# HPr domain nanobody: what each substitution did at the interface

The target is a bacterial HPr domain-containing protein, and the binder is a nanobody (VHH) of 117 residues.

Target sequence: MNYGERLVTVENRLGLHARPAAELVKLAAKFESEITISKDEMAVNGKSILGVMTLAAECGSVLLLKAEGADAERAVEELAKLLAHNYQEE

Starting binder sequence: EVQLVESGGGLVQPGGSLRLSCVGSGRIKSFLGMGWYRQAPGQEPEFLARIFSDGRIFYADSVKGRFTISRDLAKSTVYLQMDYLKPEDTAVYYCNALLSGGGGWAWGQGTQVTVSS

Predicted complex (target, then binder):
Amino acid sequence: MNYGERLVTVENRLGLHARPAAELVKLAAKFESEITISKDEMAVNGKSILGVMTLAAECGSVLLLKAEGADAERAVEELAKLLAHNYQEE
Amino acid sequence: EVQLVESGGGLVQPGGSLRLSCVGSGRIKSFLGMGWYRQAPGQEPEFLARIFSDGRIFYADSVKGRFTISRDLAKSTVYLQMDYLKPEDTAVYYCNALLSGGGGWAWGQGTQVTVSS
């Protein structure tokens, strides 16, 4: 399959700010697939730190993860796990 | 604004079939594709299938071979044919549209599917 799609809720209490955004982008960059993250009517490149931070996703925000490419299903699965992770310990 | 209305849900016995419909209205010319999710009580929404405006179709592995997505472009309608239904398919089924021009989505209100003896 060359497409993956997953809804995920942001679990980080501070939302998708600089640190979790940087970790998300680093993970996304490991995948060959193109990655798009959408909130409401906004979609950004999941491999772009400026794009991801532009979402301004707060805790509780529901995001749509889309990936297209050879590793698309694995990409959305791993990115969803990261976004559901609570960064309170750091 | 895109509005989506699902129909076709109901009670069906195990092994049975249902066909869900989702009619889109409003400013649909901006959509990239339509698809289906489901959510059972206490679970996260699960992606099932999507058909893009260019005709590409994708299925989640959990329903591949049992569910078929199709569309009627003239009616702005997408269908989900569900065969060999099992009790674990019991959920509220939601239609979803992906919008062009910056991304985004719209959801229908959901239709209940119950698979039980």

Residues are numbered sequentially along each chain, so the binder numbers are not those of an antibody numbering scheme.

## The site and the starting contacts

HPr is best known as a phosphate carrier in bacterial sugar uptake. The face used here is built mostly from strands and mixes three kinds of surface. The target's Y3, L7 and L64 offer aromatic and greasy patches, its E5, E41, E68 and E73 carry negative charge, and its stretch from S38 to N45 presents a mix of polar and greasy residues along with exposed backbone.

The starting binder met this face with framework, CDR2 and CDR3. Binder Y37 hydrogen-bonded to the target's E5 and packed on E5 and L7, while P45 and W107 also rested on L7 and F47 on E5. In CDR2, R50 formed a salt bridge with E5, R56 formed one with E68, and F52 and F58 both packed on Y3. In CDR3, W105 covered L7, V62 and L64. One feature looked awkward: binder D61 sat close to the target's E73, a residue of like charge.

The structures and the changes in binding described here all came from a structure prediction model, and nothing was measured in the lab. Whether any of these designs really binds is unknown. Each trial was compared with the working design, meaning the best one predicted up to that point.

## CDR2 beside the target's Y3

Trial 1 was F58M. The binding call for this substitution against the target was a predicted loss. F58 had packed on the target's Y3, but the variant gave no pose clear enough to say where M58 would sit. Methionine is greasy and flexible but has no ring, so a likely reason is the loss of an aromatic partner for Y3. The working design kept F58.

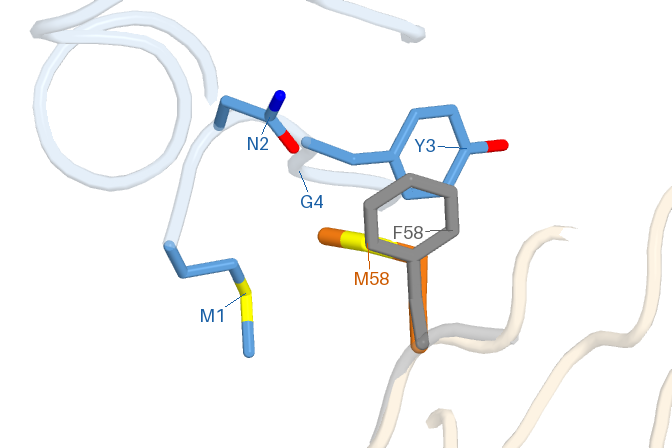
Close-up of F58M, laid onto the earlier design's pose, with the old side chain in gray, the new one in orange and the target's M1, N2, Y3 and G4 in blue. Here and below, any dashes link polar atoms that lie close in one sampled model; only those that persist from model to model count as bonds in the text.

Trial 2 paired F58N with G102D in CDR3. Introduced into this binder together, they were a predicted setback for binding. F58 had packed on Y3, and G102 had made only light contact with the target's E41 and A43; neither replacement could be placed reliably. Asparagine is small and polar, a poor substitute for a ring against Y3, while D102 would have brought negative charge towards E41. Either could have contributed, and the pair does not separate them. Both were dropped.

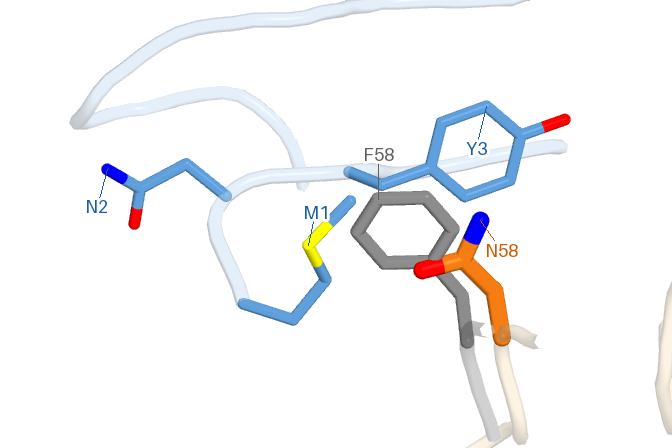
Close-up of F58N from the trial that also carried G102D, with the target's M1, N2 and Y3 drawn.

Trial 3 was Y59L, one position along in CDR2. Binding to the target was what was examined, and the predicted result was a loss relative to the working design. Y59 had no lasting contact with the target, and the variant's pose was too uncertain to show what L59 did. The contacts therefore do not explain the result. Y59 stayed.

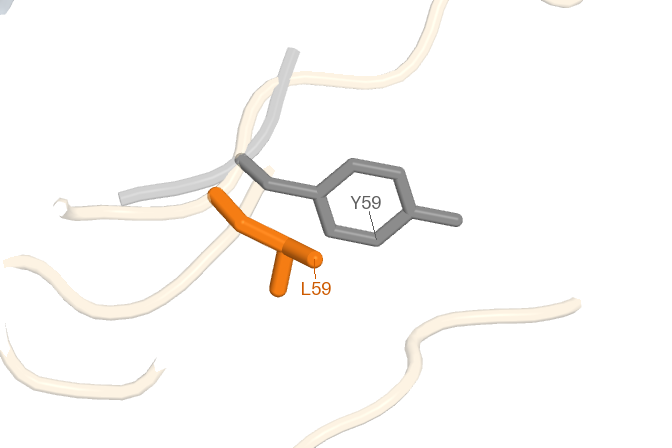
Close-up of Y59L, where no target residue lies close enough to be drawn.

Trial 4 returned to the neighbouring position with F58I. Here is the deal with that variant: it was predicted to bind the target worse. The packing of F58 on Y3 was again what stood to be lost, and again no dependable pose replaced it. Isoleucine is fully greasy, so if the loss of the ring is the cause, greasiness alone did not make up for it. F58 was retained.

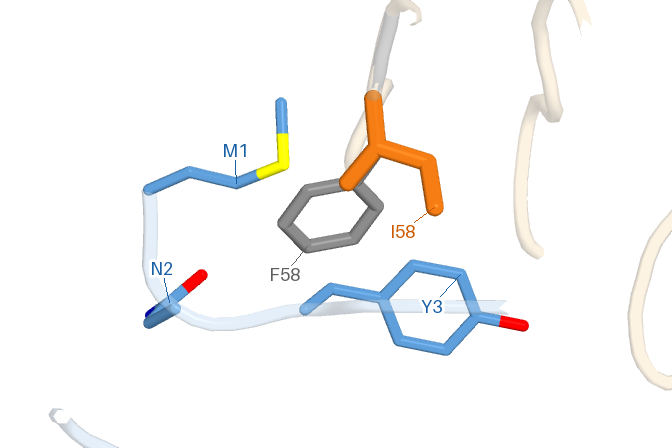
Close-up of F58I, laid onto the earlier design's pose, with the target's M1, N2 and Y3 drawn.

## The CDR3 loop near the target's D40 and E41

Trial 5 was G104F. The binding call was a predicted gain, and F104 was carried forward. G104 had only brushed the target's S38, D40 and E41; in the variant, the backbone of F104 hydrogen-bonded to the backbone of D40. Since that bond does not use the phenylalanine side chain, the benefit may have come from how the loop settled rather than from the ring itself.

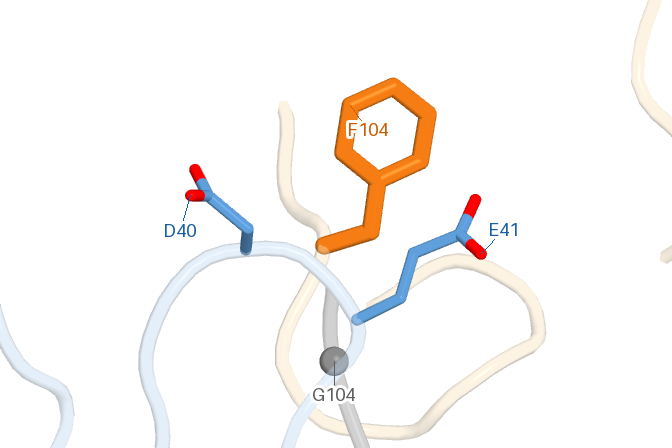
Close-up of G104F, with the target's D40 and E41 drawn.

## CDR2 charges and the CDR3 loop

Trial 6 combined R56L and I57S in CDR2 with L98I in CDR3. Introduced as a set, they were a predicted setback for binding. R56, by then only lightly touching the target's E68, became a leucine with no lasting contact. Position 57 had none before or after, and I98 still packed on L64 as L98 had. The loss of positive charge near E68 is a plausible contributor, but the set does not isolate it. All three were discarded.

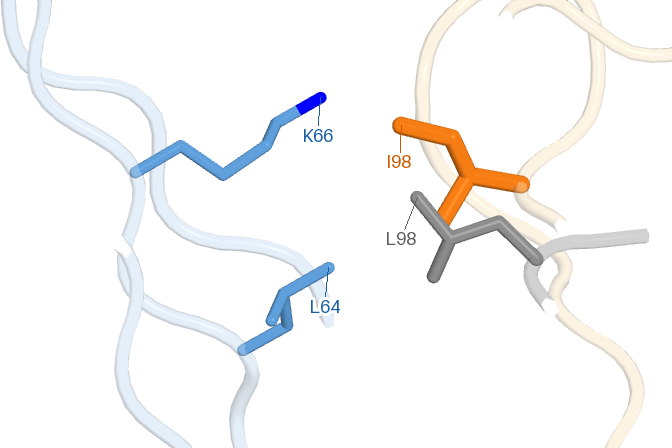
Close-up of L98I from the trial that also carried R56L and I57S, with the target's L64 and K66 drawn.

Trial 7 combined R50E and Y59H in CDR2 with G101T in CDR3. Binding was examined for the three together, and the predicted result was a large loss relative to the working design. R50 had held a salt bridge with the target's E5, while Y59 and G101 had only grazed E73 and E41. No trustworthy pose emerged for the variant. R50E would set one negative charge against another at E5, which probably hurt, although the other two substitutions cannot be cleared. The working design was unchanged.

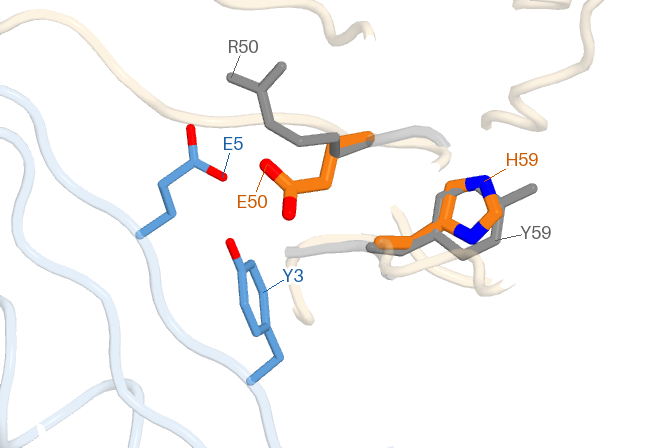
Close-up of R50E and Y59H, laid onto the earlier design's pose, with the target's Y3 and E5 drawn.

Trial 8 paired R56N with L98D. The deal with this variant: it was predicted to bind the target worse. N56 lost the light touch on E68, and D98 gave up L98's packing on L64 for a salt bridge with the target's K66. The new charge pair evidently did not offset whatever the two changes cost together, perhaps including the greasy contact with L64. Neither was kept.

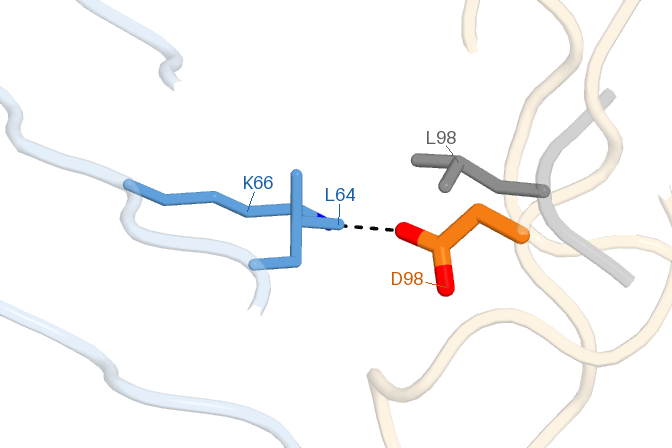
Close-up of L98D from the trial that also carried R56N, with the target's L64 and K66 drawn.

Trial 9 paired R56M with G101Y. The binding call was a large predicted loss. R56 had lightly touched E68 and G101 had lightly touched E41, but the variant had no reliable pose from which to read new contacts. Methionine cannot supply the positive charge that suits E68, which may be part of the cause; the share due to the bulky Y101 is unknown. R56 and G101 remained.

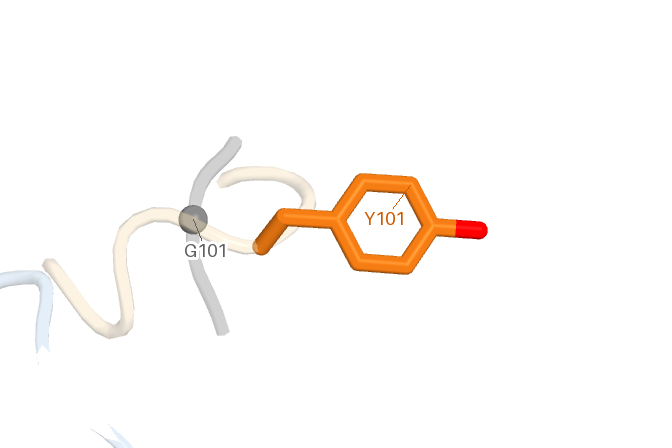
Close-up of G101Y from the trial that also carried R56M, laid onto the earlier design's pose, where no target residue lies close enough to be drawn.

Trial 10 was F58L, alone. Introduced into this binder, it was a large predicted setback for binding. F58 had been packing on the target's Y3, and the model did not settle on a position for L58. As with the other ringless residues tried here, the missing aromatic surface is the likeliest explanation. F58 stayed in place.

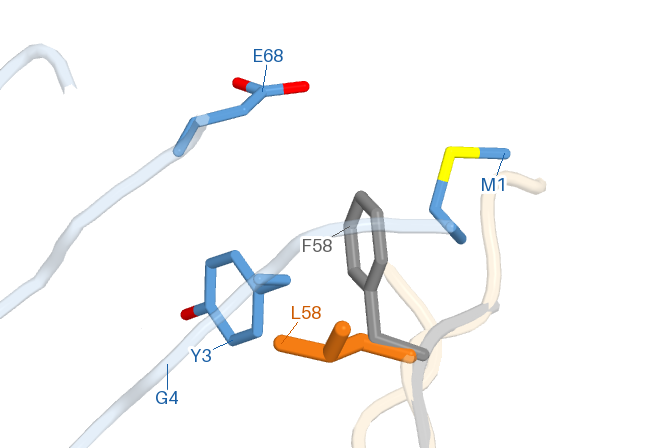
Close-up of F58L, laid onto the earlier design's pose, with the target's M1, Y3, G4 and E68 drawn.

## CDR1 position 32, CDR3 position 105 and R56

Trial 11 paired L32E in CDR1 with W105H in CDR3. Binding was examined for the pair, and the predicted result was a gain over the working design. The contacts do not explain it: position 32 had no lasting contact before or after, and H105 gave up W105's packing on the target's L7, V62, L63 and L64 without a steady replacement. Which substitution helped is also unresolved. Both E32 and H105 were carried forward, alongside F104.

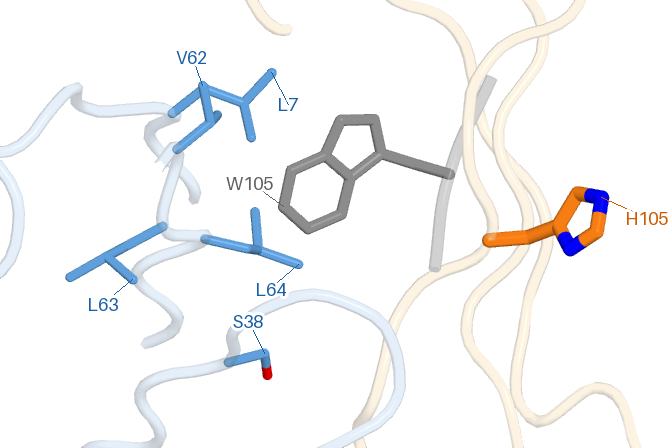
Close-up of W105H from the trial that also carried L32E, with the target's L7, S38, V62, L63 and L64 drawn.

Trial 12 tested R56L by itself. The deal with this one: it was predicted to bind the target much worse. In the working design R56 again formed a full salt bridge with E68, and the variant yielded no pose to rely on. Leucine has no charge to offer E68, and with nothing else altered, the loss belongs to this position. R56 was kept.

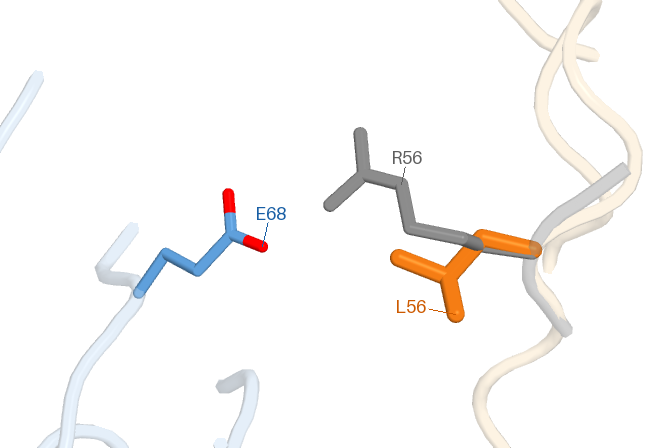
Close-up of R56L, laid onto the earlier design's pose, with the target's E68 drawn.

## The CDR3 loop along the target's S38 to V44

Trial 13 paired L99T with G103D. The binding call was a predicted loss. L99 had packed on the target's E41, and T99 made no steady contact. D103 kept much of G103's light contact with this stretch but no longer touched D40. Nearby, the backbone hydrogen bonds from G102 to S38 and from F104 to D40 also disappeared. Placing an acidic side chain near D40 and E41 may have pushed the loop away, though the share of each substitution is unknown. Both were rejected.

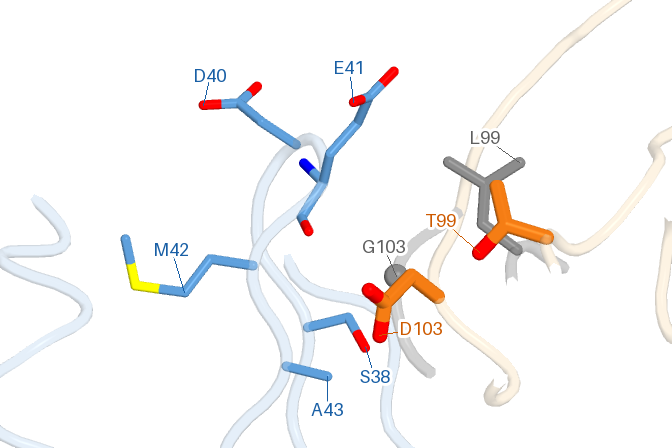
Close-up of L99T and G103D, with the target's S38, D40, E41, M42 and A43 drawn.

Trial 14 combined L99R, G102F and F104G, the last restoring the original glycine. Introduced together, they were a large predicted improvement for binding. R99 exchanged packing on E41 for a salt bridge with it. F102 packed on the target's T36, A43 and V44 and formed a backbone-to-backbone hydrogen bond with A43, whereas G102 had used its backbone to reach S38 and K66. G104 gave up F104's packing on D40 and L64 and its backbone bond to D40, keeping only light contacts.

Elsewhere, E32 gained a salt bridge with K66, L98 packed on L64, and H105 hydrogen-bonded to S38. The likely gain lies in matching charge at E41 and greasy surface at A43 and V44, but the three substitutions were not separated. All were carried forward with E32 and H105.

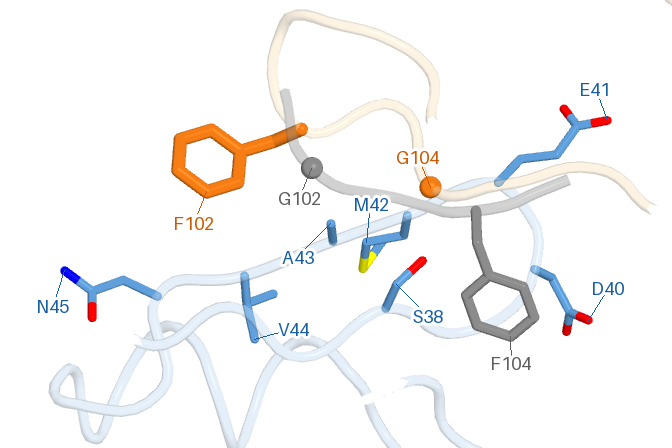
Close-up of G102F and F104G, with the old binder laid onto the new pose and the target's S38, D40, E41, M42, A43, V44 and N45 drawn.

## CDR2 with L98, and CDR1 position 29

Trial 15 combined R56W, F58M and L98I. Binding was examined for the set, and the predicted result was a large loss relative to the working design. At stake were the R56 salt bridge with E68, the F58 packing on Y3, and the L98 packing on L64 and K66; none could be traced in a dependable pose afterwards. Losing both the charge at 56 and the ring at 58 fits the result, without showing how much each mattered. The set was dropped.

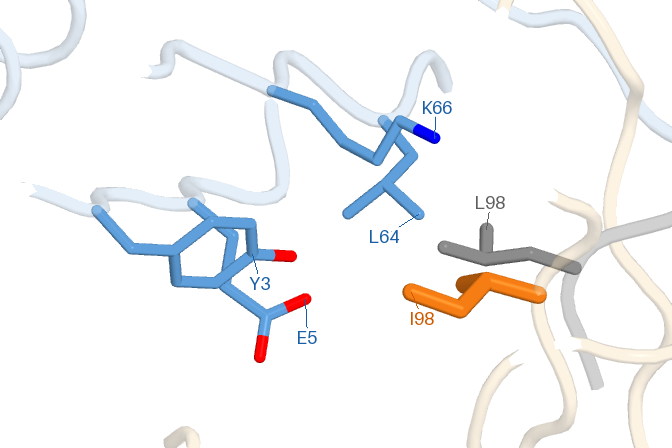
Close-up of L98I from the trial that also carried R56W and F58M, with the target's Y3, E5, L64 and K66 drawn.

Trial 16 was K29S in CDR1. The deal with this variant: it was predicted to bind the target about the same. Neither K29 nor S29 had a lasting contact with the target, which fits the small effect. K29 was kept.

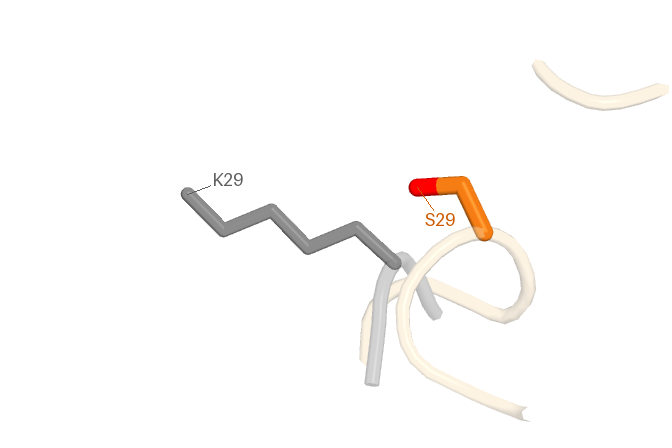
Close-up of K29S, where no target residue lies close enough to be drawn.

## The final design and what this target wants

The best design overall was the one from trial 14. It differed from the start by L32E, L99R, G102F and W105H, with position 104 back to glycine, and its predicted binding was far better than that of the starting binder.

Final binder sequence: EVQLVESGGGLVQPGGSLRLSCVGSGRIKSFEGMGWYRQAPGQEPEFLARIFSDGRIFYADSVKGRFTISRDLAKSTVYLQMDYLKPEDTAVYYCNALRSGFGGHAWGQGTQVTVSS

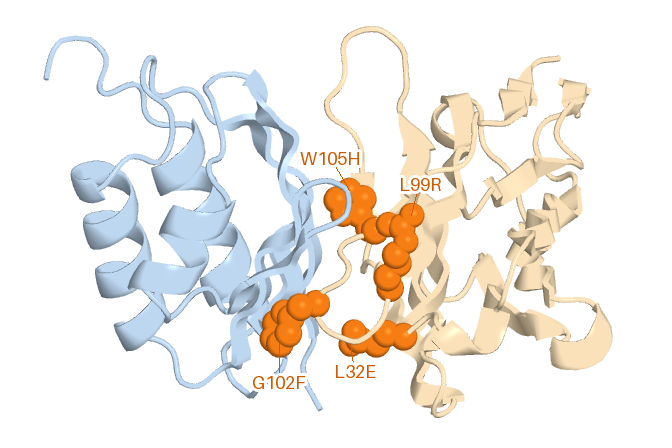
The whole final complex, with the target in pale blue, the binder in pale orange and the side chains that differ from the start as orange spheres.

The predictions favor an aromatic residue at binder position 58, against the target's Y3: methionine, isoleucine and leucine each lost alone, and asparagine lost in a pair. They favor a positive charge at 56 opposite E68, since leucine alone was much worse and every other replacement lost in company. Keeping R50 opposite E5 is also sensible, though its reversal was tried only alongside other changes.

In CDR3, the favored combination was a positive R99 facing E41 and a greasy, aromatic F102 over T36, A43 and V44, with glycine at 104. That glycine is not a rule, because phenylalanine there helped in an earlier background. L98 is best left alone for now, as isoleucine and aspartate appeared only in losing sets. E32 and H105 arrived together, and their contacts with K66 and S38 appeared only after the later CDR3 changes, so their separate value is open.

What to avoid, on this evidence, is ringless side chains at 58, uncharged ones at 56 and, more tentatively, added acid in the CDR3 loop near D40 and E41. Y59 also seems worth keeping, for reasons the contacts do not reveal. The closeness of D61 to the target's E73 was never tested and remains an open question.